Q: The target is large ribosomal subunit protein uL29, from the Bacteroidota/Chlorobiota group: MKARKAEDLRGLPTHELDTFLKESEENVTRLRFQLTLGQLQDTSSIRTLRKDIARMKTILQERKNNAN

The starting binder is an antibody Fv: VH: EVQLVESGGGLVQPGGSLRLSCAASGFDIFFFPVHWVRQAPGKGLEWVGLIDRFLGGQIYDPKFQDRATISADNSKNTAYLQMNSLRAEDTAVYYCARLSRSGDTYWGQGTLVTVSS VL: DIQMTQSPSSLSASVGDRVTITCRASRDVGNYLNWYQQKPGKAPKVLIYYANYLYEGVPSRFSGSGSGTDYTLTISSLQPEDFATYYCLQNYDPILTFGQGTKVEIK

Co-folded model of the target and the binder:
């Protein structure tokens, strides 16, 4: 999974982006649990997903600032 | 509103193929995985697989992996399930669904595939 | 794959009874477990997610409990509309698996 999806994320309407952010944060929680148990083979996926989460938060803040 | 609508069910001969469509509205299937679940008459729910376009892949239950293909056309916001080499045991109602770990769950109405023996 | 075993396969109960249904996973699913209700001819609907969170609009007589490999759905006072089949689903693993279902019949 690559963290080059900022342009794709910007195309998502705000309510869907909020939902996708929530689901992505829950996914990080699950992956961290699997990592703690030694079950996660691709540990780089957590880092990549965190970058996507940060981008979503940035986009949402930009939209809030631009909403007048 | 979020909706999923399956189509393409019907009568199929043994050894044939099913090709089902799942038209989604109210959400973008590029970001939210679409799942396929089936239910034989009088039997329980059986997960077939999913497509996740954001993460770039399909995942299948191993029992279907050799004969099932899940695909999507984002321009139509539609996912597809193709299964080959059908047998009588593949007779089922096939659902598409959005199954979230956050509790949001949306199911289509289902489409019946009957494989005559 | 994570195997999910529900018990009982079926039960009969009276209106007002307390009903419990169990689901055992073949390994720890970290509370990534949902409960669904399905009535004949209808698609399933979610009751409980993440083991014990009640989905919006679901009556409070439904509750979920458990952790690790052992999970329970409880209906505190069975109502006529609760006649249905109930399924657990683990979504911990990339490959999702349902329990085989529990049919609840009202006497």
């Amino acid at each position: 999974m690559k963290a080059r999806k900022a342009e794709d994320l910007r195309g998502l309407p705000t309510h869907e982006l909020d939902t996708f952010l929530k689901e992505s944060e829950e996914n990080v929680t699950r992956l961290r649990f699997q990592l703690t148990l030694g079950q996660l083979q691709d540990t780089s996926s957590i880092r990549t997903l965190r970058k996507d989460i940060a981008r979503m938060k940035t986009i949402l803040q930009e939209r809030k600032n631009n909403a007048n | 509103e979020v909706q999923l609508v399956e189509s393409g069910g019907g009568l199929v001969q043994p050894g044939g193929s099913l090709r089902l469509s799942c038209a989604a509205s109210g959400f973008d299937i590029f970001f939210f995985p679409v799942h396929w679940v089936r239910q034989a008459p009088g039997k329980g729910l059986e997960w077939v697989g999913l497509i996740d376009r954001f993460l770039g892949g399909q995942i299948y239950d191993p029992k279907f992996q050799d004969r099932a293909t899940i695909s999507a056309d984002n321009s139509k916001n539609t996912a597809y399930l193709q299964m080959n080499s059908l047998r009588a045991e593949d007779t089922a109602v096939y659902y598409c669904a959005r199954l979230s770990r956050s509790g949001d769950t949306y199911w289509g109405q289902g489409t019946l595939v009957t494989v005559s023996s | 794959d994570i195997q999910m075993t529900q018990s009982p396969s079926s039960l009969s109960a009276s209106v007002g009874d307390r009903v419990t249904i169990t689901c055992r996973a073949s390994r720890d699913v970290g509370n990534y477990l949902n409960w669904y209700q399905q009535k004949p001819g209808k698609a399933p609907k979610v009751l409980i997610y993440y083991a014990n969170y009640l989905y919006e609009g679901v009556p409070s007589r439904f509750s979920g409990s458990g952790s690790g490999t052992d999970y329970t759905l409880t209906i505190s006072s069975l109502q006529p509309e609760d006649f249905a089949t109930y399924y657990c689903l683990q979504n911990y693993d990339p490959i999702l698996t349902f329990g085989q279902g529990t049919k609840v019949e009202i006497k």

Where do they meet?

A: Mostly along the target's helices. Binder residues carry H: or L: for the heavy or light chain, target residues have no prefix, and numbering is sequential along each chain. H:F31, H:F32 and H:F54 gather around a hydrophobic patch formed by L9, L12 and F20. CDR-H3 faces the charged stretch of K22, E23, E26 and R30, while the light chain reaches R30, F33, Q34 and Q39. All structures and substitution effects here are inferred from computer predictions, not measured.

Q: The first step is F to D at position H:54. Is that an upgrade or a downgrade?

A: H:F54, in CDR-H2, rests against K5, L9, F20 and D52, with a backbone hydrogen bond to K5. The variant is a predicted downgrade from the parent, meaning the best design so far. The aspartate touches M1 and forms a salt bridge with R4, but lies near the negative D52. Lost hydrophobic packing and charge repulsion probably outweigh the new contacts.

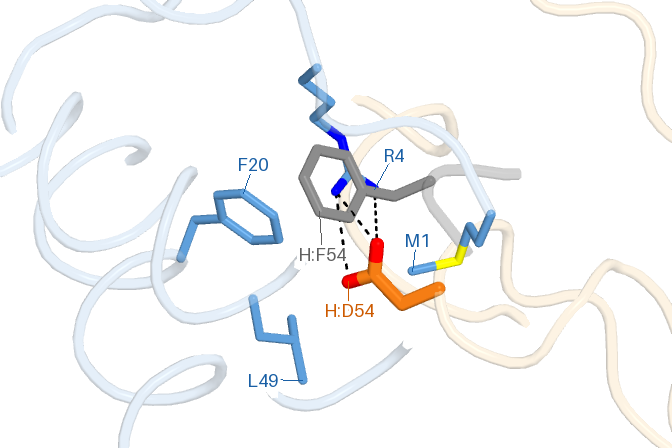
F to D at position H:54, with the old binder laid onto the new pose, the old side chain gray, the new one orange, and target residues M1, R4, F20 and L49 blue. Throughout, dashed lines are the polar contacts of just the one model drawn; a bond that most other predictions lack is treated as absent in the text.

Q: Tell me what F to A at position H:27 does to affinity.

A: This CDR-H1 residue only grazes E16. The substitution lowers predicted affinity sharply, and the variant cannot be placed reliably on the target. So slight a contact doesn't explain the loss, though the ring may support the loop carrying H:F30, H:F31 and H:F32.

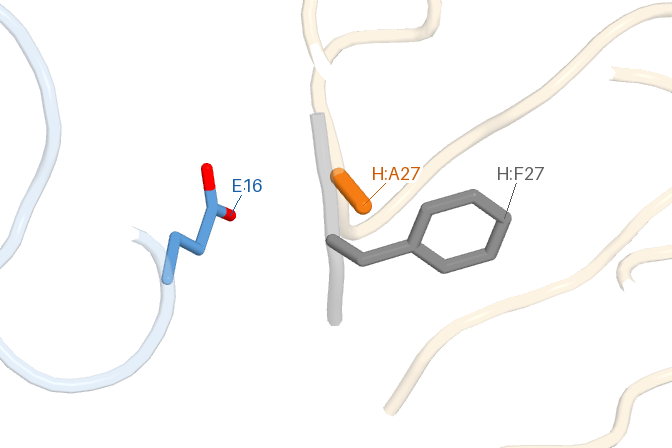
F to A at position H:27, with target residue E16.

Q: Does F to L at position H:31 improve binding?

A: H:F31, in the same loop, nestles among D8, L9, L12 and F20. Leucine is predicted to make binding worse. Its contacts are too uncertain to describe, but a smaller, branched side chain may cover the patch less well than a flat ring.

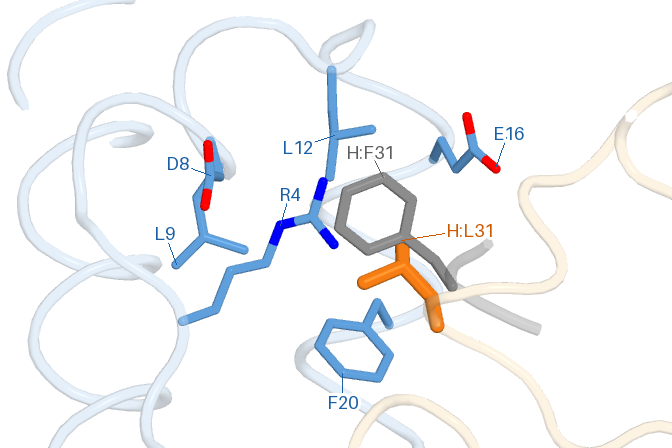
F to L at position H:31, with target residues R4, D8, L9, L12, E16 and F20.

Q: Against that same patch, is F to H at position H:31 an upgrade or a downgrade?

A: A large downgrade in the prediction, with no dependable binding geometry. Histidine keeps a ring, but a smaller and more polar one, which probably suits L9, L12 and F20 poorly.

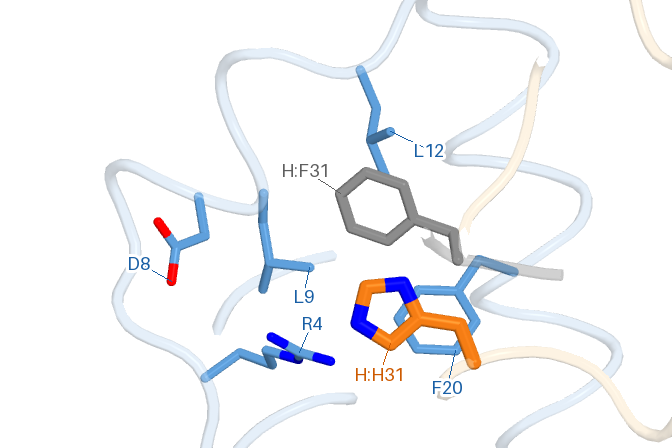
F to H at position H:31, with target residues R4, D8, L9, L12 and F20.

Q: And what does F to M at position H:31 do to affinity?

A: It lowers computed affinity greatly, and again the placement is uncertain. Methionine is hydrophobic but flexible, so the patch seems to need shape as well as hydrophobicity. The starting design remains the parent.

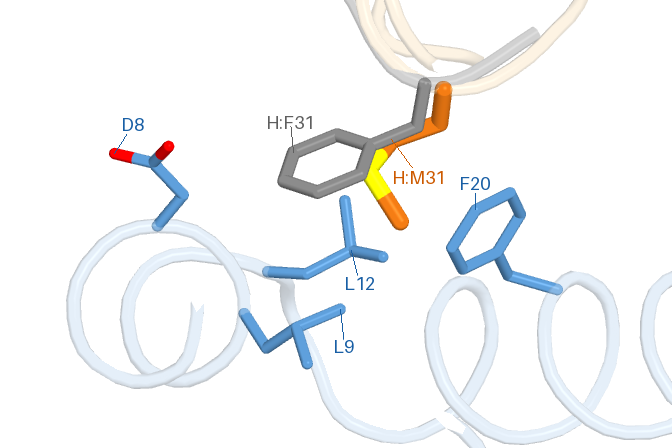
F to M at position H:31, with the variant laid onto the earlier design's pose beside target residues D8, L9, L12 and F20.

Q: Does Y to F at position L:92 improve binding?

A: L:Y92, in CDR-L3, lies against F33, Q34 and Q39, hydrogen bonds to Q39, and makes backbone hydrogen bonds with R30 and Q34. The predicted effect is roughly neutral, so the parent stays. Phenylalanine keeps the backbone bonds and the F33 and Q34 packing, loses Q39, and adds packing against R30 and L37. The hydroxyl appears dispensable, or the new packing offsets its loss.

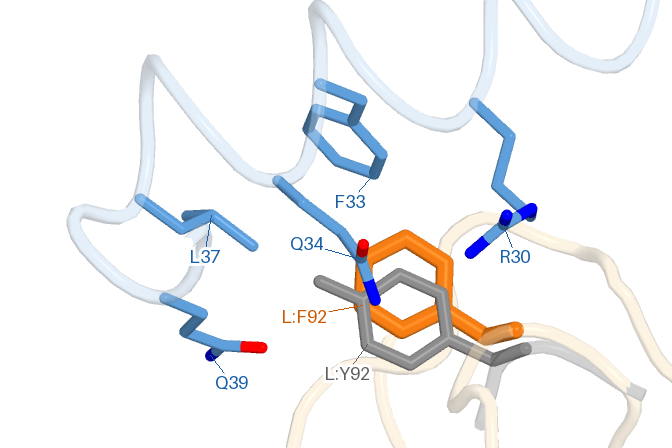
Y to F at position L:92, with target residues R30, F33, Q34, L37 and Q39.

Q: At that same tyrosine, is Y to H at position L:92 an upgrade or a downgrade?

A: A predicted downgrade. Histidine only brushes R30 and F33, the backbone bonds disappear, and across the site H:F54 loses its packing with K5 and L9. A small polar ring may seat this loop less well against F33.

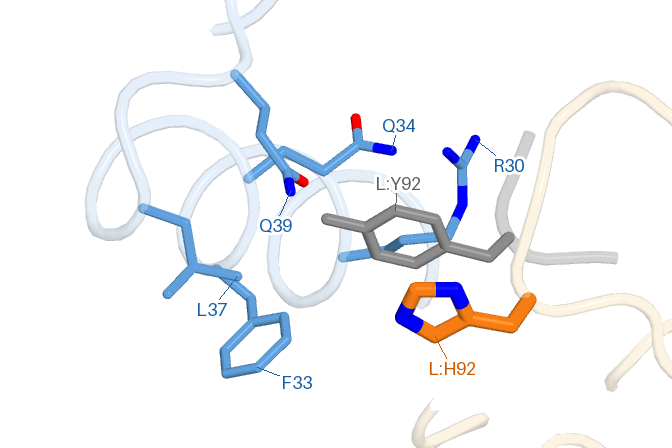
Y to H at position L:92, with target residues R30, F33, Q34, L37 and Q39.

Q: Tell me what G to R at position L:30 does to affinity.

A: This CDR-L1 glycine hardly reaches F33. Arginine leaves expected affinity about unchanged and is not kept. It does lie against F33, but L:Y92 loses its packing with Q39 and H:S102 its backbone bond to E26, so gains and losses may cancel.

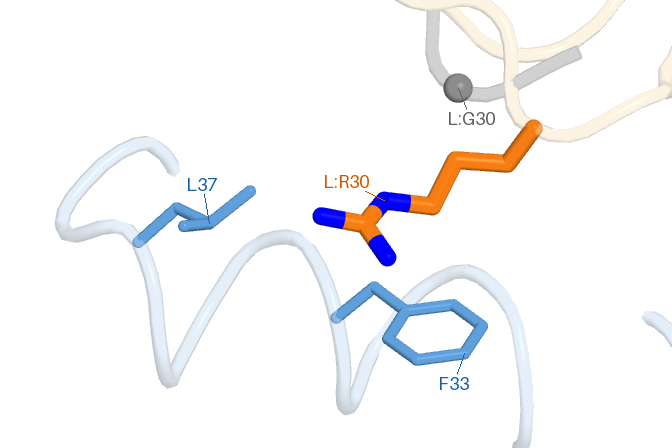
G to R at position L:30, with target residues F33 and L37.

Q: Back to the ring that meets K5, L9, F20 and D52. Does F to M at position H:54 improve binding?

A: No, it makes modelled binding worse. Methionine has only glancing contact with L49 and D52. Since both a charged and a hydrophobic replacement give up L9 and F20, the ring's fit there is probably what matters.

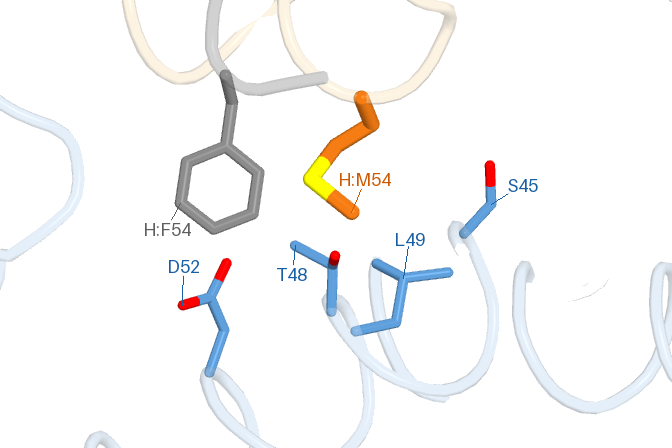
F to M at position H:54, with the old binder laid onto the new pose beside target residues S45, T48, L49 and D52.

Q: Is L to M at position H:55 an upgrade or a downgrade?

A: This CDR-H2 leucine just skims K5. Methionine is a predicted upgrade, and the variant becomes the parent. The new side chain lightly touches S45 and L49. Elsewhere, L:Y32 gains packing and a hydrogen bond with E26, while H:S102 loses its bond to E26 and H:F54 its packing with K5. These contacts don't clearly explain the gain; a flexible side chain may let the interface settle differently.

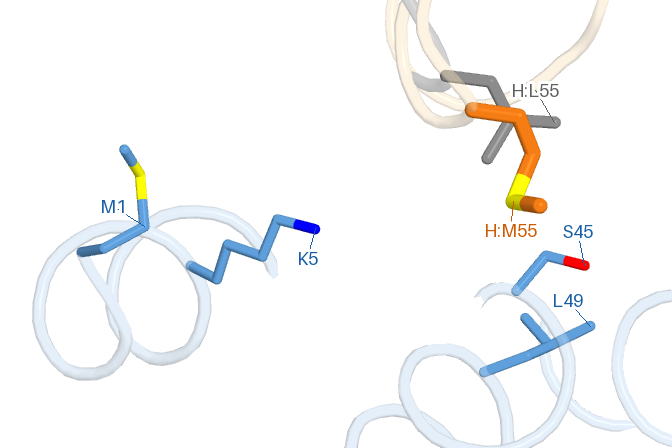
L to M at position H:55, with target residues M1, K5, S45 and L49.

Q: What does R to L at position H:101 do to affinity?

A: H:R101, in CDR-H3, presses against R30, putting positive charges close together. Leucine raises predicted affinity and joins H:M55 in the parent. It fits against E23, E26, N27 and R30, with a backbone hydrogen bond to E23. H:S102 also bonds to E23, although H:R98 loses its salt bridge there. The likely benefit is relief of repulsion, plus packing against the carbon portions of these polar side chains.

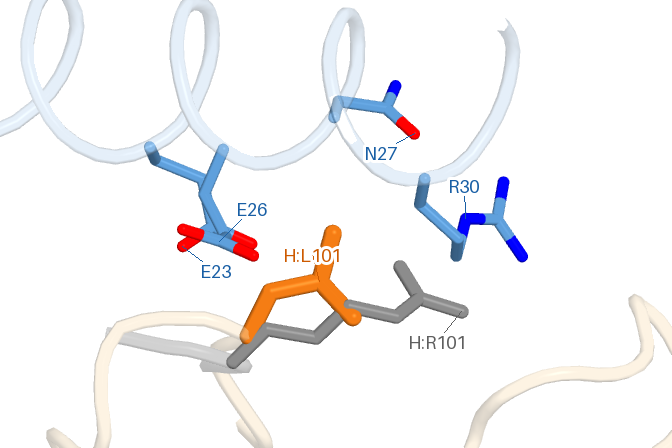
R to L at position H:101, with target residues E23, E26, N27 and R30.

Q: Does F to W at position H:31, the ring against D8, L9, L12 and F20, improve binding?

A: No, binding is predicted to worsen. Tryptophan keeps those partners and adds R4, but H:F30 loses its packing with D8 and H:F54 its recently regained packing with K5. The larger ring may displace its neighbours.

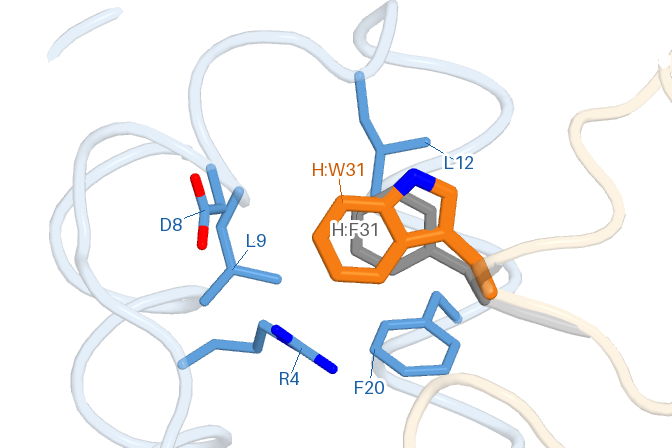
F to W at position H:31, with target residues R4, D8, L9, L12 and F20.

Q: Is G to R at position H:26 an upgrade or a downgrade?

A: The glycine sits in CDR-H1, in marginal contact with E16. The prediction is a sideways move, and the parent stays. Arginine scarcely reaches E16 either and forms no salt bridge, probably because it lies too far out on the rim.

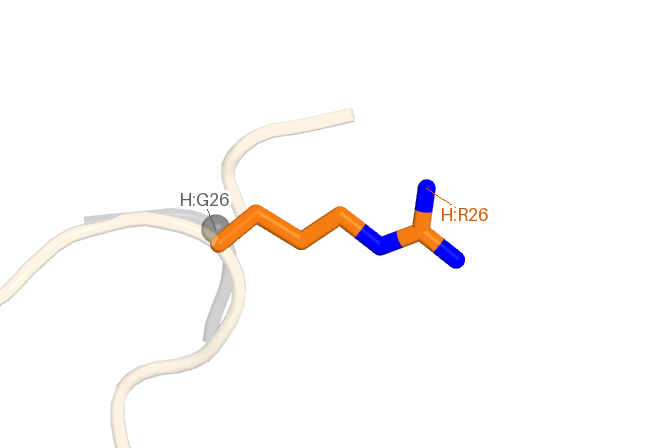
G to R at position H:26, with no target residue close enough to be drawn.

Q: Tell me what Y to L at position L:92 does to affinity.

A: The tyrosine still contacts R30, F33, Q34 and Q39. Leucine raises computed affinity and is carried forward. It gives up Q39 but retains the backbone bonds to R30 and Q34 and the packing with F33 and Q34. In the heavy chain, H:D28 gains a backbone bond to E16, and H:R98 and H:F32 regain E23 as H:L101 lets it go. Given the phenylalanine and histidine results on the earlier parent, a compact, nonpolar side chain may help both chains seat well.

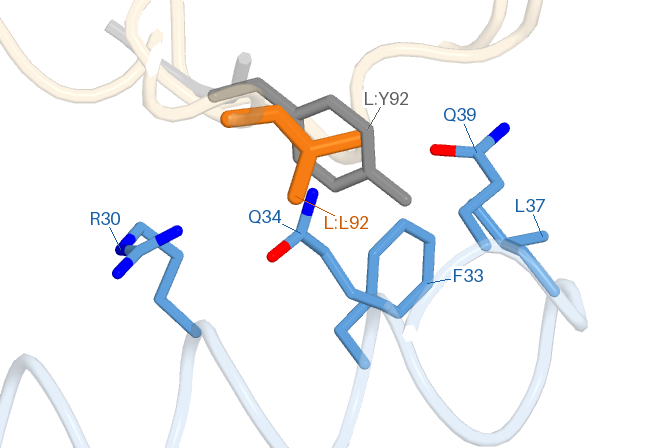
Y to L at position L:92, with target residues R30, F33, Q34, L37 and Q39.

Q: On this parent, does F to G at position H:31 improve binding?

A: The ring still covers D8, L9, L12 and F20, and removing it makes predicted binding far worse. Glycine keeps only a faint contact with F20, and the backbone bonds from H:D28 to E16 and H:S102 to E26 vanish. It probably leaves the patch uncovered and loosens the loop.

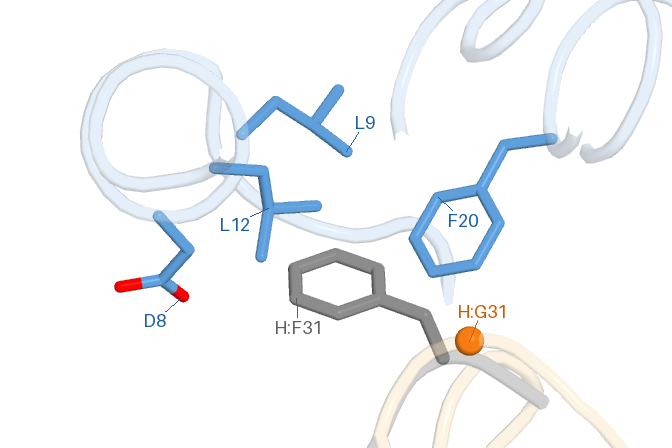
F to G at position H:31, with target residues D8, L9, L12 and F20.

Q: Is P to E at position L:94 an upgrade or a downgrade?

A: This CDR-L3 proline is only just in reach of R30 and Q34. The variant is predicted to be neither, so it is not kept. Glutamate stays equally peripheral, with no salt bridge to R30, while H:L101 loses N27 and H:S102 its bond to E26. An opposite charge merely in the neighbourhood seems to add little.

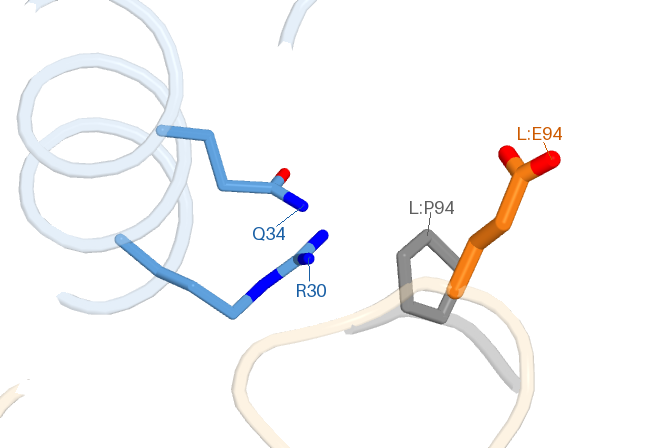
P to E at position L:94, with target residues R30 and Q34.

Q: Which design comes out best overall?

A: The one combining L to M at position H:55, R to L at position H:101 and Y to L at position L:92. It is predicted to bind far better than the start, with a confidently modelled interface. Its sequence is: VH: EVQLVESGGGLVQPGGSLRLSCAASGFDIFFFPVHWVRQAPGKGLEWVGLIDRFMGGQIYDPKFQDRATISADNSKNTAYLQMNSLRAEDTAVYYCARLSLSGDTYWGQGTLVTVSS VL: DIQMTQSPSSLSASVGDRVTITCRASRDVGNYLNWYQQKPGKAPKVLIYYANYLYEGVPSRFSGSGSGTDYTLTISSLQPEDFATYYCLQNLDPILTFGQGTKVEIK

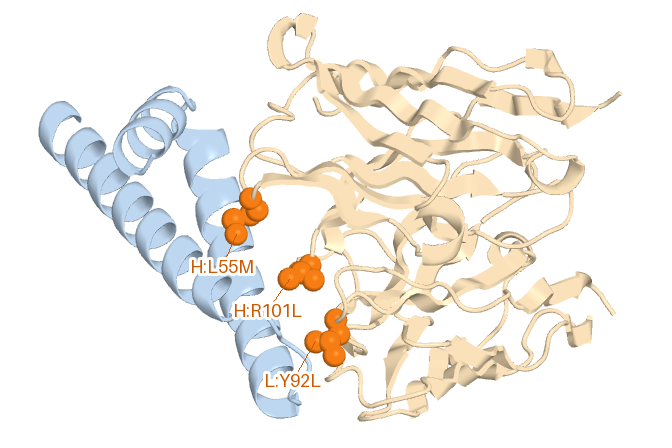
The whole final complex, with the target pale blue, the binder pale orange and the side chains that differ from the start as orange spheres.

Q: What does this target want from a binder?

A: The predictions favor phenylalanine at H:31 and H:54, covering the patch around L9 and F20 with help from H:F30 and H:F32. They also favor keeping H:F27, perhaps as loop support, and methionine at H:55, for less clear reasons. Along the charged helix, they favor leucine at H:101 against E26, N27 and R30, in a design where H:R98 pairs with E23. At L:92 they favor a compact hydrophobic side chain against F33 and Q34, with the backbone bonds intact.

They argue against smaller, larger or polar replacements at H:31, aspartate or methionine at H:54, histidine at L:92, and a positive charge at H:101 beside R30. Charges added at the rim, at H:26, L:30 or L:94, bring no predicted gain.